The target was a glycolipid-binding protein from Limimaricola, or possibly one domain of it.

Target sequence: MTGTTVASVIWHRLDRDGTDRCRMARVEGGWLLVGHARWDEAGEVVALDYALRCDVGWRCTGADVTGFRGERPVAYRIARRDGGFALDGQEAVPGEDLDLGFTPAWMAVPLNRLDLPEARPLEVATARLRAADGGRLVALEHGFCRVRGGLDHAIPGLGRDARLGLHESGFVTEDPGLWHGAVHPGD

Starting nanobody, numbered sequentially like the target: QVQLVESGGGLVQAGGSLRLSCTASGYTSSIPHNAWYRQAPGKERELVAAIFSFGSTLYADSVKGRFTISRDNTKNTVSLQMDSLKPEDTAVYYCNAFVMSRRSSRGEQFWGQGTQVTVSS

The two are predicted to dock like this:
């Protein structure tokens, strides 16, 4: 038995043709987010399975990403290393969380771990996966601030600010211009 | 060692159907996805269809709606149902398994020897 699904989500991308579906499962020793993302990029389809693993306290311990970029199979194995994460034995990149880059699913991890009192901005350092060009991790800071009516989200390194919609599971339901998601309870 | 054996190829008239089967043995690690590729004379090998461990599928545009990939984990078998066959589907079809292990974090592909499919007009 691989665990109990507590929530699932289907996202549609708003910036290009694409979908992402993910389930959140309680498993022995922690939490697991398992999903499949598919989108068009530069004239080819990208289709990726991902598994994001967390301990009981919602601390990400690693991820596996596998699939196809066009007709080329790809795989990225990412593990937590001292102070951050390392991709496939590369040097560790600092970060408290792993931002998979191509899916909003990763945000459920810090959103379930952190206490976000209203009107108190918190910064989350991430190692963000850039899946192109054989894959690498880069440091990227995210800002979160719970407000009345949602969650303000900032990515200063990308010049992005948005007010996210959230489900009680921690899944993002709205990221304006990027994602719209519908969450369903577990089986 | 992972071994893949294809069967089900042959000669068929356009508009007909064939079902390819691929039986795997020697599994020692996880298989995130299985796939079928094909290669026609003078052309590069191309991805036809893939099936992921949790059931998602991917098809080349040229075969969508005509081909169906499926997997039976109890028999370690991956199948490709090919309907409404066209002469341009003529190729050697190869079964593929993408395997990840503790030693191969980037994954490793295993291939069958191929089975000929010929579609006559």

All structures and effects described here are predictions from a structural model and have not been verified by experiment.

## Variant 1: His33Asn

In the binder's CDR1, His33 packed against target Phe68. With His33Asn, the binder ended up with much worse predicted binding, and the starting design remained the running best. Asn33 only grazed target Asp49, Thr66, Gly67 and Phe68, and the binder shifted. The small amide probably could not replace the ring's packing.

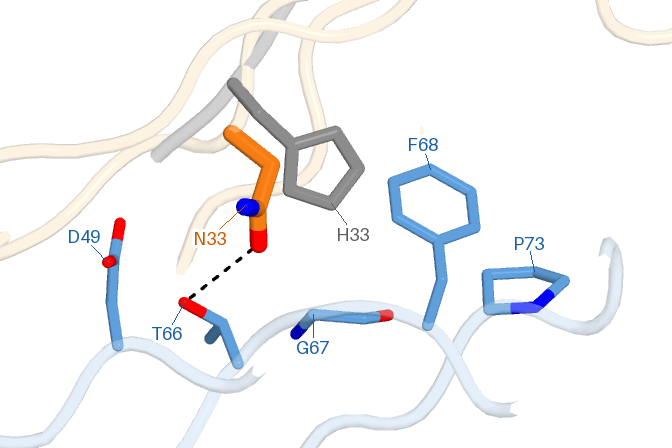
His33Asn near target Asp49, Thr66 and Phe68, with the old side chain gray, the new one orange and target residues blue. These views use one predicted model apiece and draw its polar contacts as dashes; a bond that most other predictions lack is treated as absent in the text.

## Variant 2: Arg102Tyr

Arg102, in the binder's CDR3, only brushed target Arg77. Arg102Tyr was likely a setback and was dropped. Tyr102 packed against target Leu32, but binder Leu58, Met100 and Ser105 each lost a contact, which may have outweighed the gain.

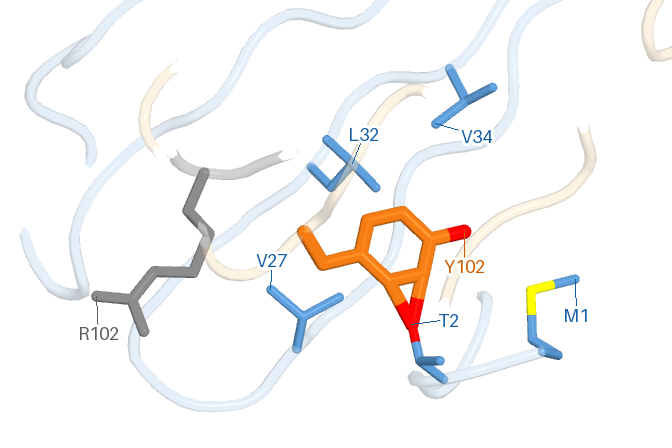
Arg102Tyr near target Val27, Leu32 and Val34, with the old binder overlaid on the new pose.

## Variant 3: Ser56Tyr, Ser101Trp, Ser105Asp

Binder Ser56, in CDR2, hydrogen-bonded to target Arg21 and lay against His36. In CDR3, the Ser101 backbone bonded to target Arg77, while Ser105 touched Arg77 and bonded to Asp88. Swapped into the running best, these edits severely impaired predicted binding and were discarded. No reliable pose emerged. Added bulk, or a negative charge near target Asp88, could have been responsible.

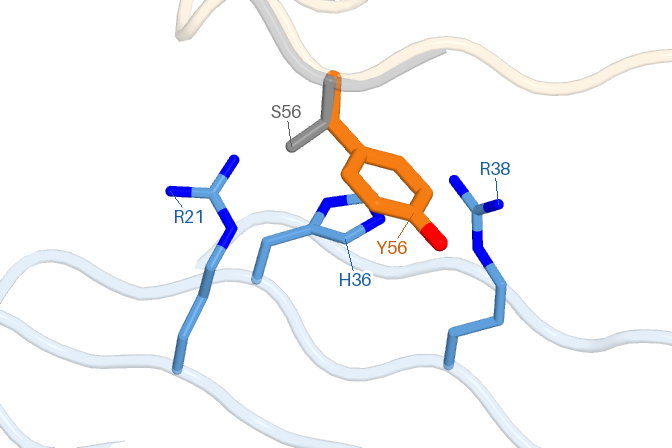
Ser56Tyr, overlaid on the earlier pose, near target Arg21, His36 and Arg38.

## Variant 4: Phe52Leu, Met100Arg, Arg103Gly

Phe52, in the binder's CDR2, nestled among target His36, Ala47, Asp49, Gly67 and Phe68. In CDR3, Met100 touched target Thr66, Ala75 and Arg77, while Arg103 had no lasting contact. This variant was predicted to bind far less strongly and was set aside. It could not be placed with confidence. Losing the ring and bringing a positive charge near target Arg77 were both plausible causes.

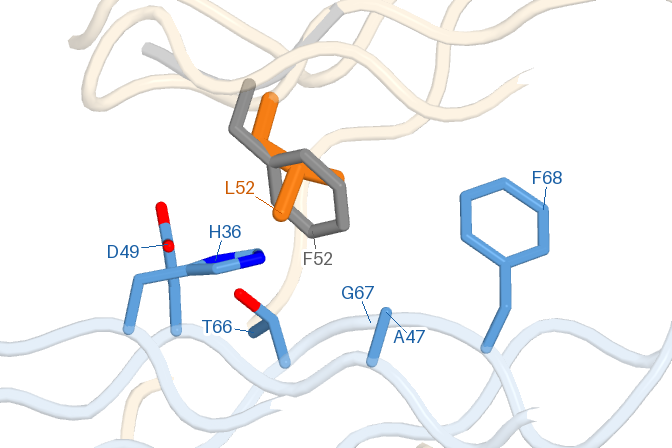
Phe52Leu, overlaid on the earlier pose, near target His36, Ala47, Asp49 and Phe68.

## Variant 5: Phe52Pro

Here the binder's Phe52, which rested on the target's strands and Phe68, was edited alone. Introduced into the binder, Phe52Pro gave a badly compromised predicted affinity and was rejected. No dependable pose was found. Proline probably removed central packing and may also have distorted CDR2.

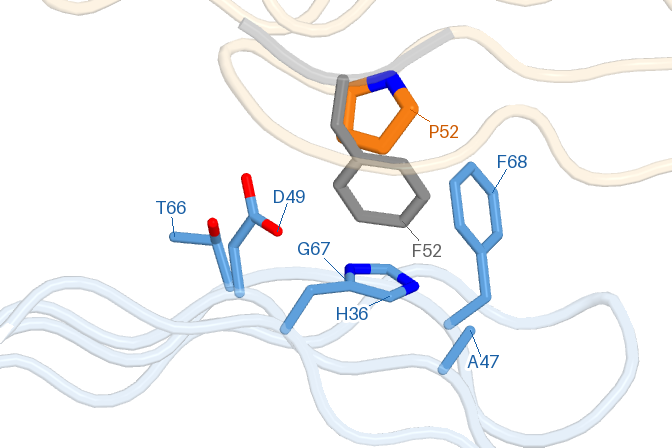
Phe52Pro, overlaid on the earlier pose, near target His36, Ala47, Asp49 and Phe68.

## Variant 6: Ser53Tyr, Ser105Leu, Gly107Pro

Binder Ser53, in CDR2, grazed target Asp49. In CDR3, Ser105 contacted target Arg77 and Asp88, and Gly107 had no stable partner. Put simply, these edits were predicted to make the binder stick more tightly, and the variant became the running best.

In a shifted pose, Tyr53 packed on target Val34, Leu105 on Val27 and Arg53, and Pro107 on Asp64. Their backbones hydrogen-bonded to target Asp49, Arg53 and Arg77, respectively. Added nonpolar surface and a stiffer CDR3 may have helped, though no edit could be credited individually.

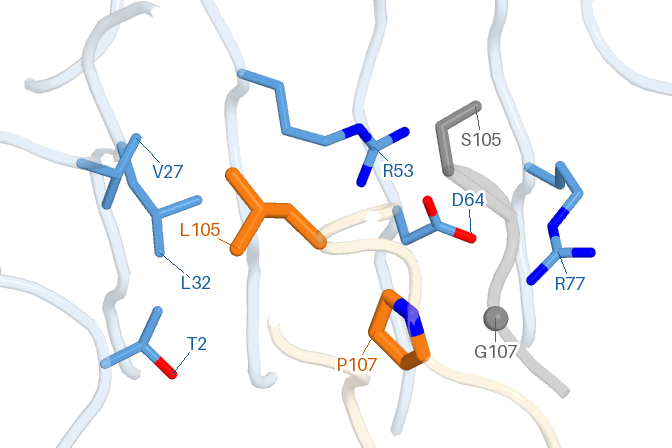
Ser105Leu and Gly107Pro near target Val27, Arg53, Asp64 and Arg77, with the old binder overlaid on the new pose.

## Variant 7: Ser29Asn, Tyr53Leu, Ser56Lys

Binder Ser29, in CDR1, hydrogen-bonded to target Thr2; Tyr53 contacted target Val34 and Asp49; and Ser56 now bonded to target His36. With these edits, the binder ended up with far worse predicted binding, so none was kept. The pose was uncertain. The lost ring or a lysine near target Arg38 might have contributed.

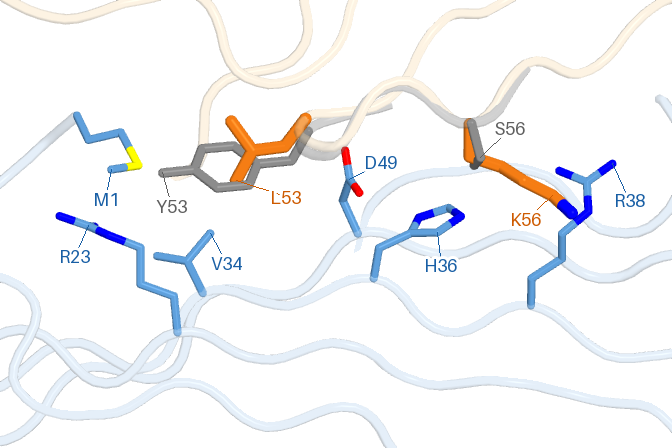
Tyr53Leu and Ser56Lys, overlaid on the earlier pose, near target Val34, His36, Arg38 and Asp49.

## Variant 8: Tyr53Val

The binder's Tyr53 covered target Val34 and made a backbone bond to Asp49. Tyr53Val was likely a large setback and was not retained. Val53 kept that bond but packed against Asp49 instead of Val34. The pose shifted, and binder Phe54 left target Cys22. The short, branched side chain apparently could not stand in for a ring.

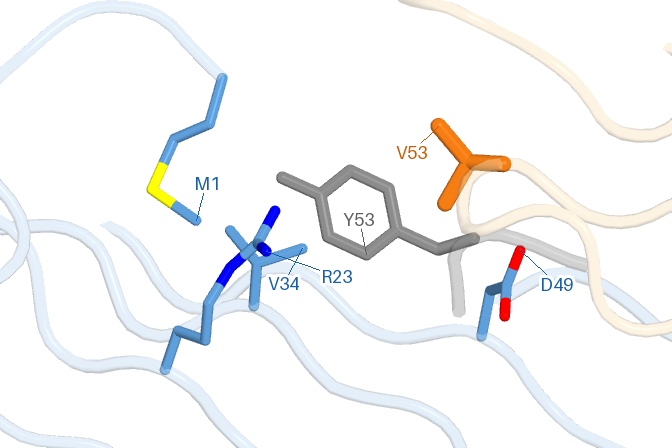
Tyr53Val near target Arg23, Val34 and Asp49.

## Variant 9: Pro32Tyr

Pro32, in the binder's CDR1, made only glancing contact with target Asp49. Swapped into the running best, Pro32Tyr boosted predicted binding and was carried forward. Tyr32 packed against target Val34, Asp49 and Ala51 and hydrogen-bonded to the backbone of Asp49, Tyr50 and Ala51. Tyrosine probably suited this strand because its ring covered small nonpolar side chains while its hydroxyl reached the main chain.

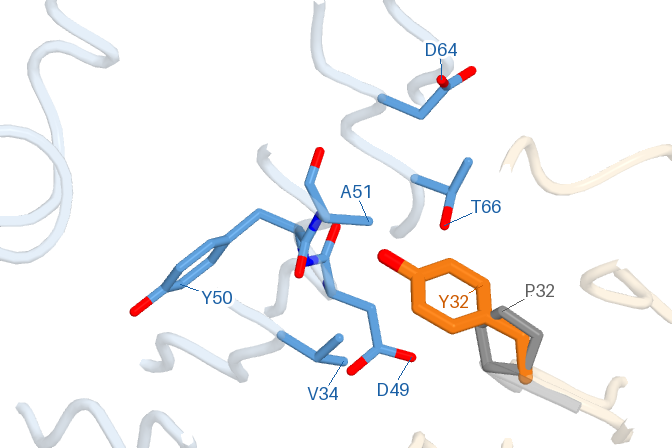
Pro32Tyr near target Val34, Asp49, Tyr50 and Ala51.

## Variant 10: Ser56Pro

Binder Ser56 formed a hydrogen bond with target His36. The Ser56Pro variant was expected to bind much less strongly and was abandoned. It had no trustworthy pose. Proline cannot donate a hydrogen bond, and its restricted backbone may have bent CDR2 out of shape.

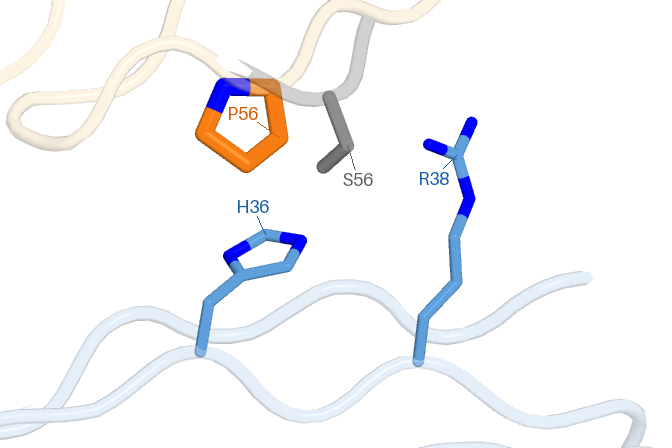
Ser56Pro near target His36 and Arg38.

## Variant 11: Tyr53Phe

By now, binder Tyr53 packed on and hydrogen-bonded to target Arg23, besides contacting Val34 and Asp49. Introduced into the binder, Tyr53Phe gave a roughly conserved predicted affinity, and the running best stood. Phe53 lost Arg23 but touched target Met1 and kept the Val34 packing and Asp49 backbone bond. Set beside the valine result, this suggested that the ring mattered more than the hydroxyl.

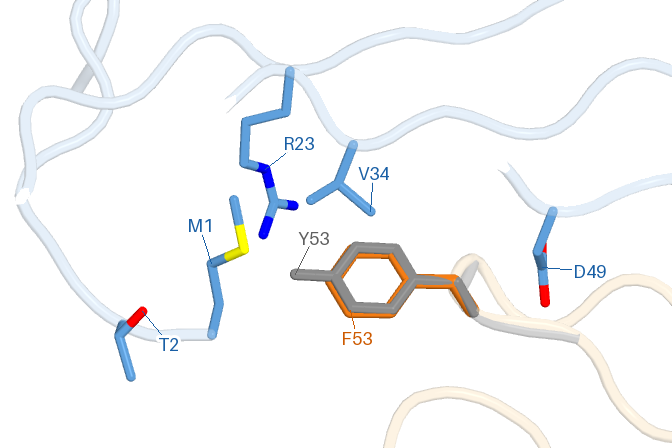
Tyr53Phe near target Met1, Arg23, Val34 and Asp49.

## Variant 12: Ser56His

This edit again replaced the binder serine bonded to target His36. Put simply, Ser56His was expected to leave the binder sticking about as before, and serine stayed. His56 packed against His36 in place of the hydrogen bond, while binder Phe54 and Leu58 each lost a contact. That bond therefore seemed replaceable, pointing to backbone strain as the likelier problem with proline.

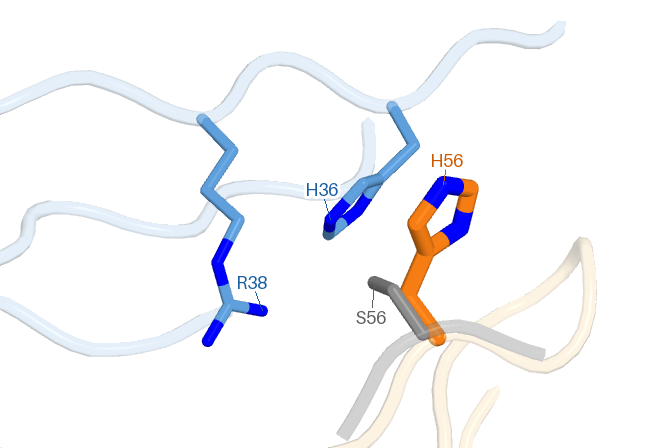
Ser56His near target His36 and Arg38.

## Variant 13: Tyr32Pro, Tyr53Ser, Pro107Gly

These edits restored three starting residues. Binder Tyr32 had engaged target Val34 and Asp49 through Ala51; Tyr53, target Arg23, Val34 and Asp49; and Pro107, target Asp64 and Arg77. The binder ended up with far worse predicted binding, and the reversions were discarded. No convincing pose remained. Leu105, the only surviving edit, seemed unable to support the interface alone.

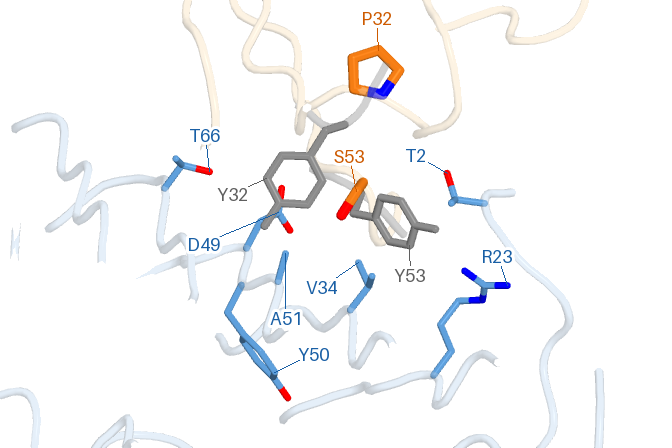
Tyr32Pro and Tyr53Ser, overlaid on the earlier pose, near target Arg23, Val34, Asp49 and Ala51.

## Variant 14: Ser104Gln

Ser104, in the binder's CDR3, scarcely reached target Arg53. Ser104Gln was likely a wash and was not adopted. Gln104 made equally faint contact, suggesting that this position lay at the margin of the interface.

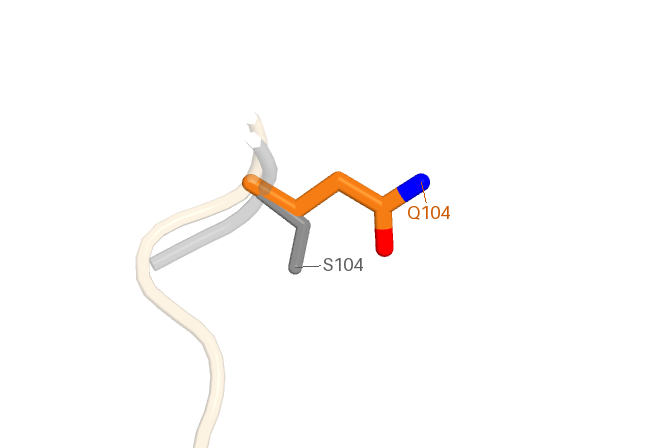
Ser104Gln, with no target residue close enough to be drawn.

## Variant 15: Phe54Gln

Phe54, in the binder's CDR2, lay across target Arg21, Cys22, Arg23, Gly35 and His36. Swapped into the running best, Phe54Gln impaired predicted binding and was dropped. Gln54 retained only Arg21, and binder Tyr32 and Tyr53 also lost contacts. The flat ring had probably both covered these strands and steadied the nearby tyrosines.

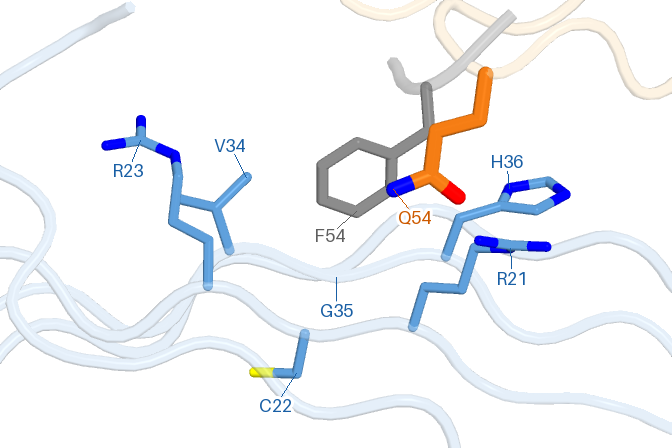
Phe54Gln near target Arg21, Cys22, Arg23, Gly35 and His36.

## Variant 16: Tyr32Arg, Phe54Ile, Met100Thr

Binder Tyr32 engaged target Val34 and Asp49 through Ala51, Phe54 spanned the strands carrying target Arg21 and His36, and Met100 only skimmed target Thr2, Leu32 and Ala51. This variant was predicted to bind less strongly and was not kept. Arg32 formed a salt bridge with target Asp49, Ile54 packed only on His36, and Thr100 had no persistent contact. Binder Tyr53 also lost contacts. The salt bridge apparently did not make up for the lost aromatic packing, though the edits' effects could not be separated.

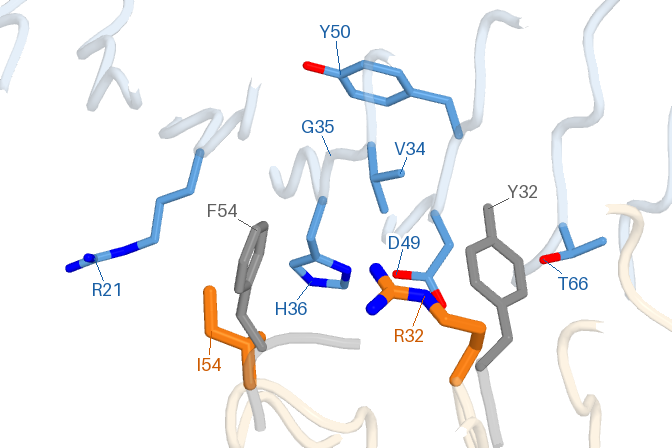
Tyr32Arg and Phe54Ile near target Arg21, Val34, His36 and Asp49.

## What the target wants from a binder

The best design was variant 9, carrying Pro32Tyr, Ser53Tyr, Ser105Leu and Gly107Pro. It had a confidently modelled interface and far better predicted binding than the starting nanobody.

Final sequence: QVQLVESGGGLVQAGGSLRLSCTASGYTSSIYHNAWYRQAPGKERELVAAIFYFGSTLYADSVKGRFTISRDNTKNTVSLQMDSLKPEDTAVYYCNAFVMSRRSLRPEQFWGQGTQVTVSS

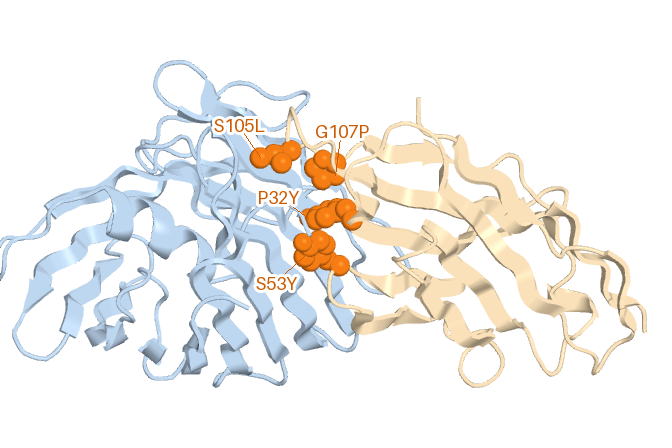
The final complex, with the target pale blue, the binder pale orange and side chains that differ from the start as orange spheres.

The predictions favored a cluster of binder rings laid across the target's strands: Tyr32 reaching the backbone from Asp49 to Ala51, Phe52 between His36 and Phe68, tyrosine or phenylalanine at position 53 over Val34, and Phe54 against Arg21 through Arg23. They also preferred histidine to asparagine at binder position 33, which hydrogen-bonded to target Asp49 in the final design.

Around this cluster, binder Tyr37, Leu47, Ala50 and Leu58 packed on target Phe68, although these positions were never varied. Nonpolar Leu105 and rigid Pro107 held CDR3 against target Val27, Arg53, Asp64 and Arg77, but were favored only as part of a combined change. Binder position 56 accepted serine or histidine, and position 104 serine or glutamine.

The predictions argued against proline at binder positions 52 and 56, against replacing the central rings with aliphatic or polar side chains, and against gaining one contact at the cost of several others.